# Antibody Fv mutations against a Bacillaceae anti-sigma factor antagonist

The surface this Fv covers on the Bacillaceae anti-sigma factor antagonist is mostly helical, with a few loop residues, and it mixes aliphatic and aromatic side chains with small, polar and charged ones.

Target sequence: MEMRQGAICTLTWTEDITLNNVESFRQALEQLLTERADQLIVNMEAVSYINSAGLGMIADSVMAARARQKELVVAGVKGSLAEIFHIVKFSSFIKLFATEKEAIDYFSGE

Starting Fv: VH: QVQLVQSGAEVKKPGASVKVSCKAFGYNFRWQFIHWVRQAPGQGLEWVGWIIPVIGATNYAQKFQGRVTMTRDTSISTAYMELSRLRSDDTAVYYCARLSYNSDGFAIWGQGTMVTVSS VL: DIQMTQSPSSVSASVGDRVTIACRASESIGDGLNWYQQRPGKAPQLLIYAASNLESGVPSRFSGSGSGTDFTLTINSLQPEDFATYYCQQANIYGSTFGGGTKLEIK

Structure prediction before any mutation:
Amino acid sequence: MEMRQGAICTLTWTEDITLNNVESFRQALEQLLTERADQLIVNMEAVSYINSAGLGMIADSVMAARARQKELVVAGVKGSLAEIFHIVKFSSFIKLFATEKEAIDYFSGE
Amino acid sequence: QVQLVQSGAEVKKPGASVKVSCKAFGYNFRWQFIHWVRQAPGQGLEWVGWIIPVIGATNYAQKFQGRVTMTRDTSISTAYMELSRLRSDDTAVYYCARLSYNSDGFAIWGQGTMVTVSS
Amino acid sequence: DIQMTQSPSSVSASVGDRVTIACRASESIGDGLNWYQQRPGKAPQLLIYAASNLESGVPSRFSGSGSGTDFTLTINSLQPEDFATYYCQQANIYGSTFGGGTKLEIK
């Protein structure tokens, strides 16, 4: 996992979210929410799988960001992840992007 | 300790509705899907659907579409399953269950709620 | 929907016996199969997840194997407390399907 700070704060997660690391993922999301930036990205471009607990944590973090007057979006949502996010109706709930560049462009107004 | 505690047994007439509750303890209710599974007397297990507590999104088995409604109240960590237009073959024990943090299996189950539909 | 076919529907065995229960999926499910034990009057208990992984607290006499469409649960030294019904389960985000069950009776 990697955290980049700036006007946009990005958490990059590089492993599938499974039973072995889901608590670490929760802690990383909580750290992202406490950063000073108001524009937050979870980059999942290197991720092929997420379990239901991880999906719930993403949804909870989006709600927590909104309560703190921040916006959290997810990048790397393609292939099987895009289908999963569609089934759980996340596309009607949060902004999803196929790449981090698209997410950054979104926050930049481009 | 992690547990799910369900409401008590119900006896209903055909055509009525039933609403079963499932209260969660010992974990963050918002993060875990709640699944509902039923078992008719002497029969196997049958999946009914799931709900995502944080946003309320649901997915139901085709057999139950149009008759089942799953809801939740996150302020009291409780999920609900309501089944309408009951018929005698809806007689079953209804379980709520959730996944473990470590697997896609249903590691935590409620104690079950017997729903009896008889005229 | 994915159908799960479980066999045999019942088996009778003695304490100390090795018992094998089979489960077949109507299409490939990779290793996405779970096994449950259900004692009379109780909720199911997870034994095996992802085809071959023991859930915490499950005795090592239980083991699972298989991938794709054909899976087995093995009990290597049957104990009196193992008489129960056993279910296989396929689960994913779309839903879940259980096998019909195998009732294990101790002679």
């Amino acid at each position: 996992m990697e955290m980049r700070q700036g006007a946009i704060c990005t958490l990059t997660w590089t492993e599938d979210i499974t039973l072995n690391n889901v608590e670490s993922f929760r802690q990383a999301l909580e750290q992202l929410l406490t950063e000073r930036a108001d524009q937050l990205i979870v980059n999942m471009e290197a991720v092929s799988y997420i379990n239901s607990a991880g999906l719930g944590m993403i949804a909870d973090s989006v709600m927590a960001a909104r309560a703190r007057q921040k916006e959290l979006v997810v990048a790397g949502v393609k292939g099987s992840l895009a289908e999963i996010f569609h089934i759980v109706k996340f596309s009607s709930f949060i902004k999803l992007f196929a790449t981090e560049k698209e997410a950054i462009d979104y926050f930049s107004g481009e | 300790q992690v547990q799910l505690v369900q409401s008590g047994a119900e006896v209903k007439k055909p055509g009525a509705s039933v609403k079963v509750s499932c209260k969660a303890f010992g974990y963050n209710f918002r993060w875990q899907f709640i699944h509902w599974v039923r078992q008719a007397p002497g029969q196997g297990l049958e999946w009914v659907g799931w709900i995502i507590p944080v946003i309320g999104a649901t997915n139901y088995a085709q057999k139950f579409q149009g008759r089942v409604t799953m809801t939740r109240d996150t302020s009291i960590s409780t999920a609900y399953m309501e089944l309408s237009r009951l018929r005698s073959d809806d007689t079953a024990v209804y379980y709520c269950a959730r996944l473990s943090y470590n697997s896609d299996g249903f590691a935590i189950w409620g104690q079950g709620t017997m729903v009896t539909v008889s005229s | 929907d994915i159908q799960m076919t479980q066999s045999p529907s019942s088996v009778s065995a003695s304490v100390g016996d090795r018992v094998t229960i089979a489960c077949r999926a109507s299409e490939s499910i990779g290793d996405g199969l779970n096994w449950y034990q259900q004692r009379p009057g109780k909720a199911p208990q997870l034994l095996i997840y992802a085809a071959s992984n023991l859930e915490s607290g499950v005795p090592s006499r239980f083991s699972g194997s298989g991938s794709g469409t054909d899976f087995t649960l093995t009990i290597n030294s049957l104990q009196p407390e193992d008489f129960a019904t056993y279910y296989c389960q396929q689960a994913n985000i779309y839903g879940s399907t259980f096998g019909g069950g195998t009732k294990l009776e101790i002679k």

Every structure and binding outcome here comes from computation, and nothing is measured at the bench. HC and LC mark the binder's heavy and light chains, each numbered sequentially rather than by an antibody scheme. Each mutant is compared with the parent sequence, meaning the best design up to that point.

## Tyrosine in place of HC Trp31

Tyrosine in place of HC Trp31, in CDR-H1, reduces predicted binding. The tryptophan lies against target Asp60 and hydrogen bonds to it, whereas the mutant cannot be placed reliably on the target. Tyrosine is also aromatic, but its protruding hydroxyl may suit this spot poorly.

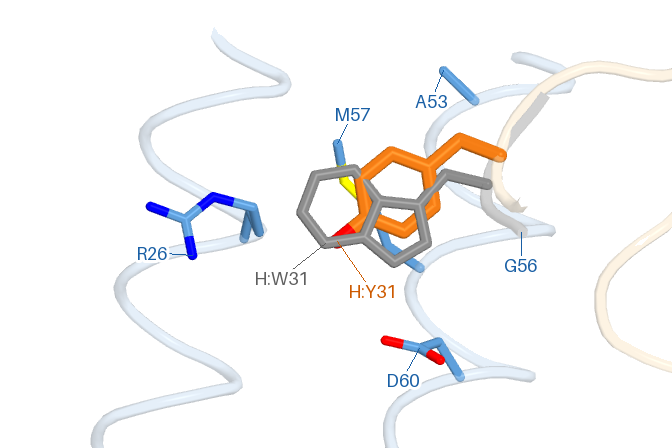
Tyrosine (orange) in place of HC Trp31 (gray), with target Arg26, Ala53, Gly56, Met57 and Asp60 in blue. Throughout, dashed lines are the polar contacts of just the one model drawn; a bond that most other predictions lack is treated as absent in the text.

## Lysine in place of HC Phe33

Predicted binding is reduced with lysine in place of HC Phe33, also in CDR-H1. The ring rests on target Ser52, and with lysine no dependable binding mode emerges. A flexible, charged chain is probably a poor substitute for a flat, nonpolar face.

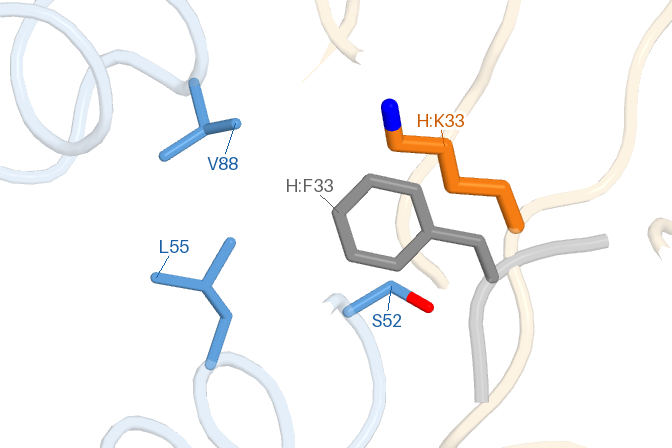
Lysine in place of HC Phe33, with target Ser52, Leu55 and Val88.

## Leucine in place of HC Arg30, tyrosine in place of HC Phe33

Leucine in place of HC Arg30 together with tyrosine in place of HC Phe33 reduces predicted binding. HC Arg30 has no consistent partner, and the mutant's docking is uncertain. One suspect is the hydroxyl added to the ring that meets target Ser52, but the two mutations cannot be separated here.

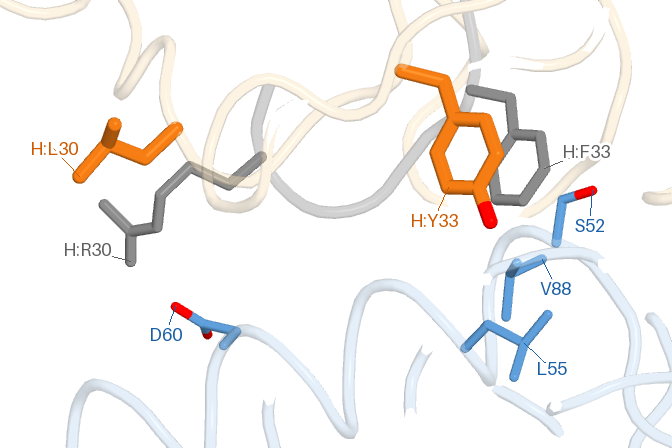
Leucine in place of HC Arg30 and tyrosine in place of HC Phe33, with target Ser52, Leu55, Asp60 and Val88.

## Leucine in place of HC Phe33

With leucine in place of HC Phe33, predicted binding is reduced. The model is too unsettled to show whether anything replaces the contact with target Ser52. Since leucine is also nonpolar, the ring's size or shape seems to matter too.

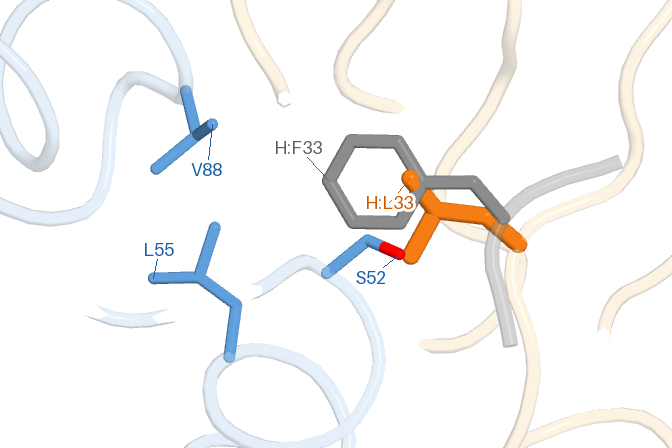
Leucine in place of HC Phe33, with target Ser52, Leu55 and Val88.

## Tyrosine in place of HC Trp31, leucine in place of HC Asp104

Pairing tyrosine in place of HC Trp31 with leucine in place of HC Asp104 reduces predicted binding. In the parent sequence, the tryptophan bonds to target Asp60 and the CDR-H3 aspartate grazes target Tyr49 and Asn51. The mutant has no trustworthy orientation, so the leucine evidently does not rescue the tyrosine.

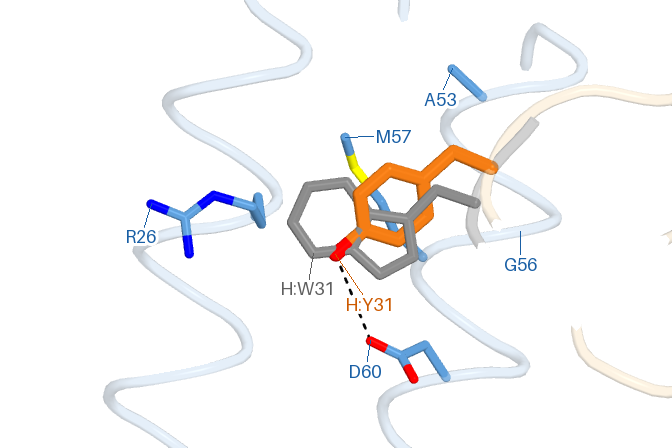
Tyrosine in place of HC Trp31, with target Ala53, Gly56, Met57 and Asp60.

## Leucine in place of HC Phe33, serine in place of HC Thr58

The mutant with leucine in place of HC Phe33 and serine in place of HC Thr58 has reduced predicted binding. The CDR-H2 threonine only brushes target Lys89. As with the leucine alone, the complex is poorly defined, so losing the ring could account for the result.

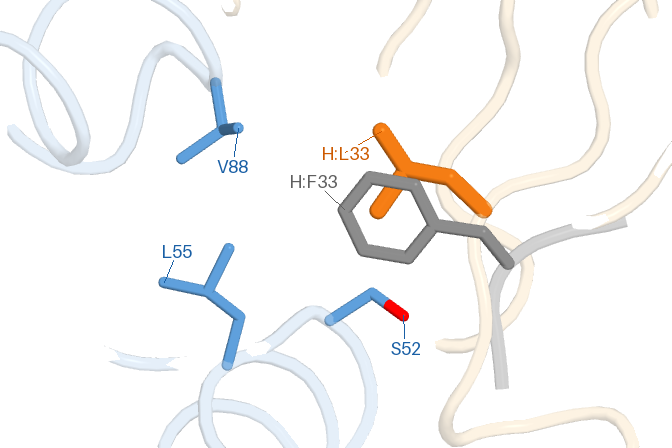
Leucine in place of HC Phe33, shown with target Ser52, Leu55 and Val88.

## Phenylalanine in place of HC Ile52

Phenylalanine in place of HC Ile52, in CDR-H2, greatly improves predicted binding. Isoleucine touches target Val88, while the ring reaches target Gly56 and Phe90. Glycine leaves room on a helix surface, and the larger side chain plausibly fills it while meeting an aromatic neighbour.

HC Trp31 also gains contact with target Met63, and HC Ala57 with target Val88, suggesting a closer fit overall. This mutant becomes the parent sequence.

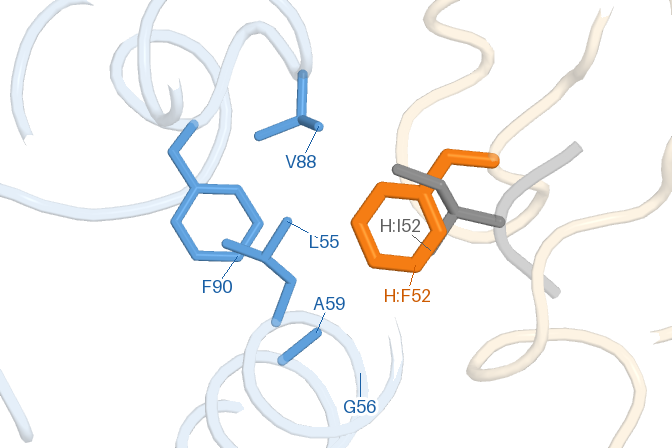
Phenylalanine in place of HC Ile52, with target Leu55, Gly56, Ala59, Val88 and Phe90.

## Histidine in place of HC Phe33, valine in place of HC Ile55

Predicted binding is sharply reduced by histidine in place of HC Phe33 plus valine in place of HC Ile55. HC Phe33 now contacts target Ser52, Leu55 and Val88, while HC Ile55, in CDR-H2, lies against target Lys89, Phe90 and Phe93. The mutant finds no convincing placement. The more polar ring, the shorter aliphatic chain or both could weaken this packing.

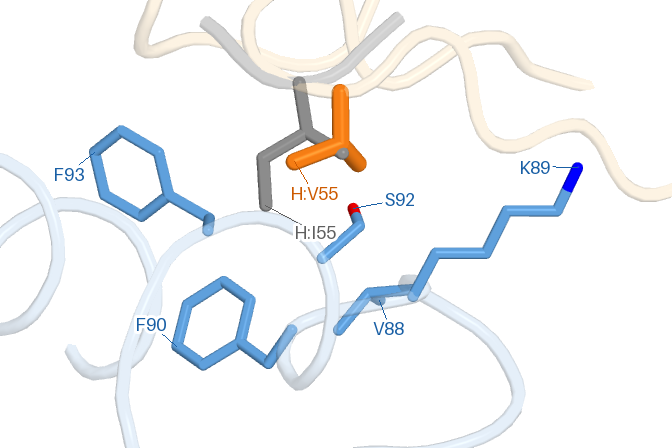
Valine in place of HC Ile55, with target Val88, Lys89, Phe90, Ser92 and Phe93.

## Methionine in place of LC Ile93

Methionine in place of LC Ile93, in CDR-L3, greatly reduces predicted binding. Isoleucine nestles among target Leu55, Ile84 and Val88, but methionine meets target Ser52 instead. HC Val54 also loses target Phe93, and HC Asp104 loses its hydrogen bond to target Ser52. A compact, branched side chain appears to fit this hydrophobic cluster better than a long, flexible one.

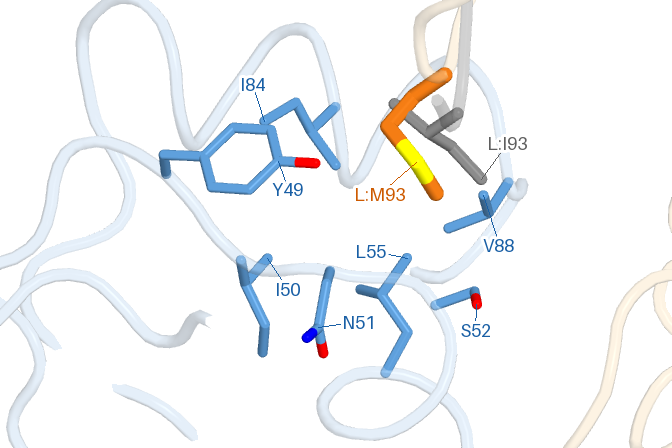
Methionine in place of LC Ile93, with target residues including Ser52, Leu55, Ile84 and Val88.

## Asparagine in place of HC Trp31, leucine in place of HC Ala57

With asparagine in place of HC Trp31 and leucine in place of HC Ala57, predicted binding is strongly reduced. The tryptophan covers target Ala59, Asp60 and Met63, and the CDR-H2 alanine sits against target Val88 and Lys89. The mutant's contacts are too uncertain to read. Asparagine may supply too little surface, or leucine too much bulk.

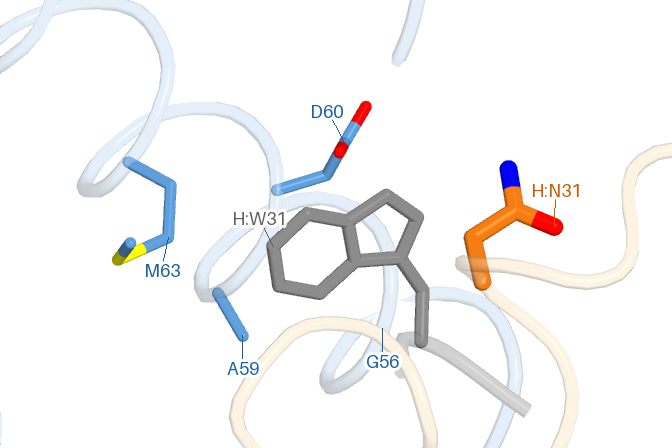
Asparagine in place of HC Trp31, with target Gly56, Ala59, Asp60 and Met63.

## Leucine in place of HC Asn102, asparagine in place of HC Asp104

In CDR-H3, leucine in place of HC Asn102 with asparagine in place of HC Asp104 greatly reduces predicted binding. Leucine keeps the contact with target Leu19, but the new asparagine lacks the aspartate's hydrogen bond to target Ser52.

HC Trp31, Phe33 and Phe52 also lose target Ala59, Leu55 and Gly56, respectively. A new backbone hydrogen bond between HC Thr58 and target Lys89, and contact between LC Ile93 and target Ile87, do not compensate. The original pair may help seat the rings on the helix.

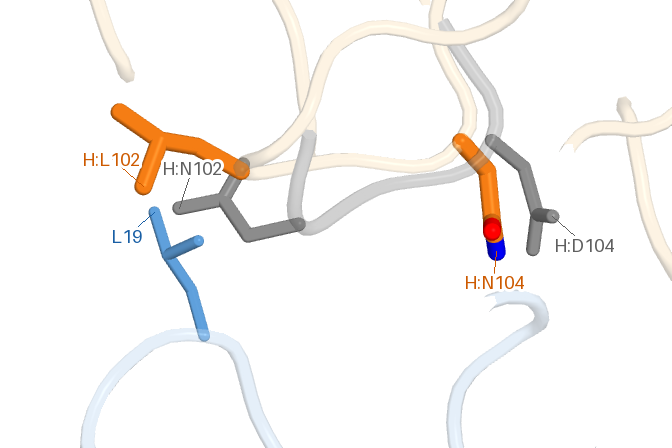
Leucine in place of HC Asn102 and asparagine in place of HC Asp104, with target Leu19 and the old binder overlaid on the new pose.

## Tyrosine in place of HC Phe52

Predicted binding is greatly reduced with tyrosine in place of HC Phe52. The ring keeps target Phe90 but loses Gly56, although HC Trp31 picks up target Phe93. Only a hydroxyl is added, which suggests a space too tight or too nonpolar to accept it.

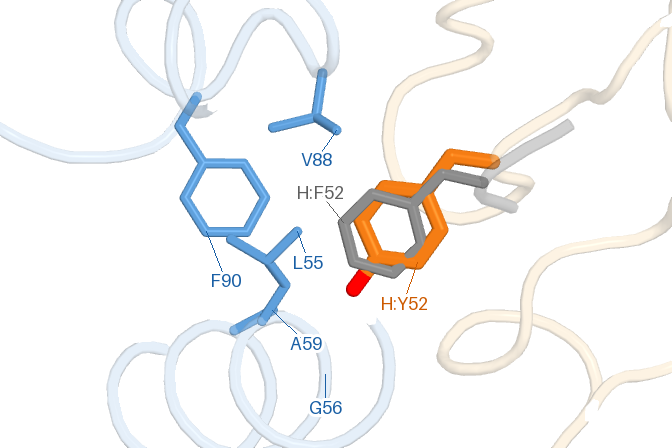
Tyrosine in place of HC Phe52, with target Leu55, Gly56, Ala59, Val88 and Phe90.

## Aspartate in place of HC Tyr101

Aspartate in place of HC Tyr101, in CDR-H3, improves predicted binding. Both side chains merely skim target Ala53 and Met57, so the contacts do not explain the gain. Attraction to nearby target Arg26 is conceivable, though no salt bridge appears. The mutation joins the parent sequence.

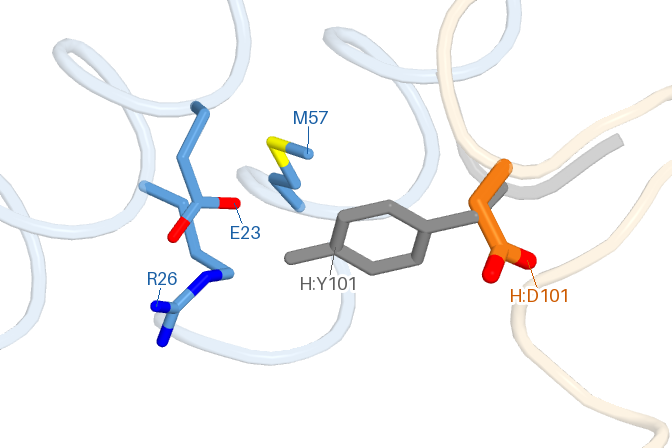
Aspartate in place of HC Tyr101, with target Glu23, Arg26 and Met57.

## Serine in place of HC Asp104, valine in place of LC Tyr49

Combining serine in place of HC Asp104 with valine in place of LC Tyr49 reduces predicted binding. Here the aspartate lightly touches target Tyr49, Asn51 and Ser52, and the LC framework tyrosine leans on target Leu19. Neither smaller replacement holds a contact.

The binder shifts, and HC Arg30 forms a salt bridge with target Asp60. HC Trp31 trades its packing on target Ala59, Asp60 and Met63 for Met57 and a backbone hydrogen bond to Ser52. One or both original residues probably help set the orientation.

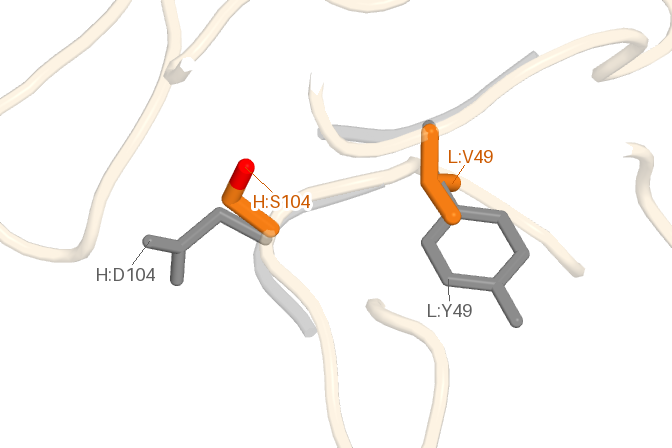
Serine in place of HC Asp104 and valine in place of LC Tyr49, with the old binder overlaid on the new pose and no target residue near enough to draw.

## Phenylalanine in place of HC Trp31, alanine in place of HC Gly105

With phenylalanine in place of HC Trp31 and alanine in place of HC Gly105, predicted binding is improved. Both rings cover target Gly56, Ala59, Asp60 and Met63, and neither glycine nor alanine steadily engages the target, so the contacts leave the gain unexplained. The smaller ring might fit more easily, or alanine might stiffen CDR-H3. Both mutations are carried forward.

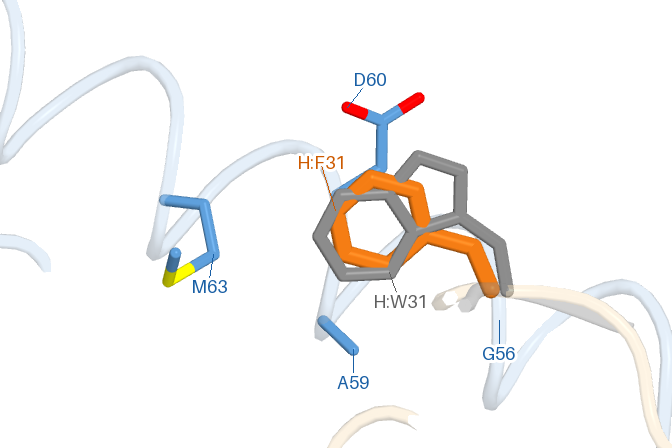
Phenylalanine in place of HC Trp31, with target Gly56, Ala59, Asp60 and Met63.

## Leucine in place of HC Arg30

Leucine in place of HC Arg30 leaves predicted binding essentially unchanged. Arginine has no lasting contact and leucine only just reaches target Met63, as befits a position at the rim. The parent sequence keeps its arginine.

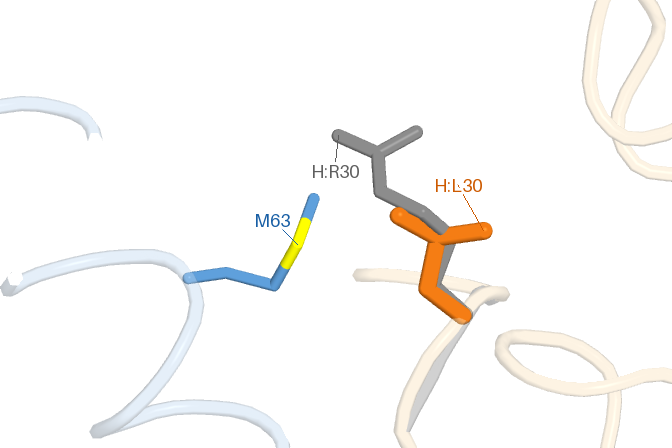
Leucine in place of HC Arg30, with target Met63.

## The resulting design and what the predictions favor

The best design has phenylalanine in place of both HC Trp31 and HC Ile52, aspartate in place of HC Tyr101 and alanine in place of HC Gly105. Its predicted binding is greatly improved over the start, and its interface is modelled with confidence.

Final Fv: VH: QVQLVQSGAEVKKPGASVKVSCKAFGYNFRFQFIHWVRQAPGQGLEWVGWIFPVIGATNYAQKFQGRVTMTRDTSISTAYMELSRLRSDDTAVYYCARLSDNSDAFAIWGQGTMVTVSS VL: DIQMTQSPSSVSASVGDRVTIACRASESIGDGLNWYQQRPGKAPQLLIYAASNLESGVPSRFSGSGSGTDFTLTINSLQPEDFATYYCQQANIYGSTFGGGTKLEIK

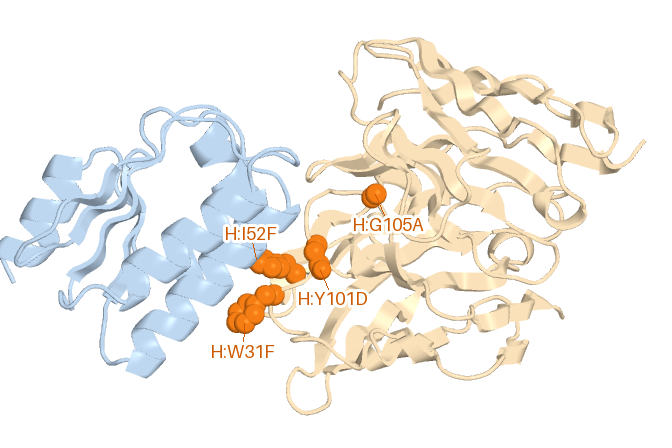
The whole final complex, with the target pale blue, the binder pale orange and side chains that differ from the start as orange spheres.

The predictions favor nonpolar rings along the target helix from Ser52 to Met63. HC Phe52 bridges target Gly56 and Phe90, HC Phe33 meets target Ser52, Leu55 and Val88, and HC Phe31 covers the turns around target Asp60, where tryptophan also serves.

Around them, the model places HC Ile55 and Val54 against target Phe93, a small HC Ala57 beside target Val88, and HC Trp50 and LC Tyr94 on target Ile87. Branched LC Ile93 is preferred for target Leu55, Ile84 and Val88. HC Asn102 and Asp104 supply hydrogen bonds to target Asn51 and Ser52, and LC Tyr49 covers target Leu19; these three look worth keeping, though the evidence comes from double mutants. Aspartate is favored over tyrosine at HC 101.

The predictions argue against tyrosine at HC 31 or 52, replacing HC Phe33, and methionine at LC 93. On this surface, a similar side chain is often not similar enough, and shape seems to count as much as hydrophobicity.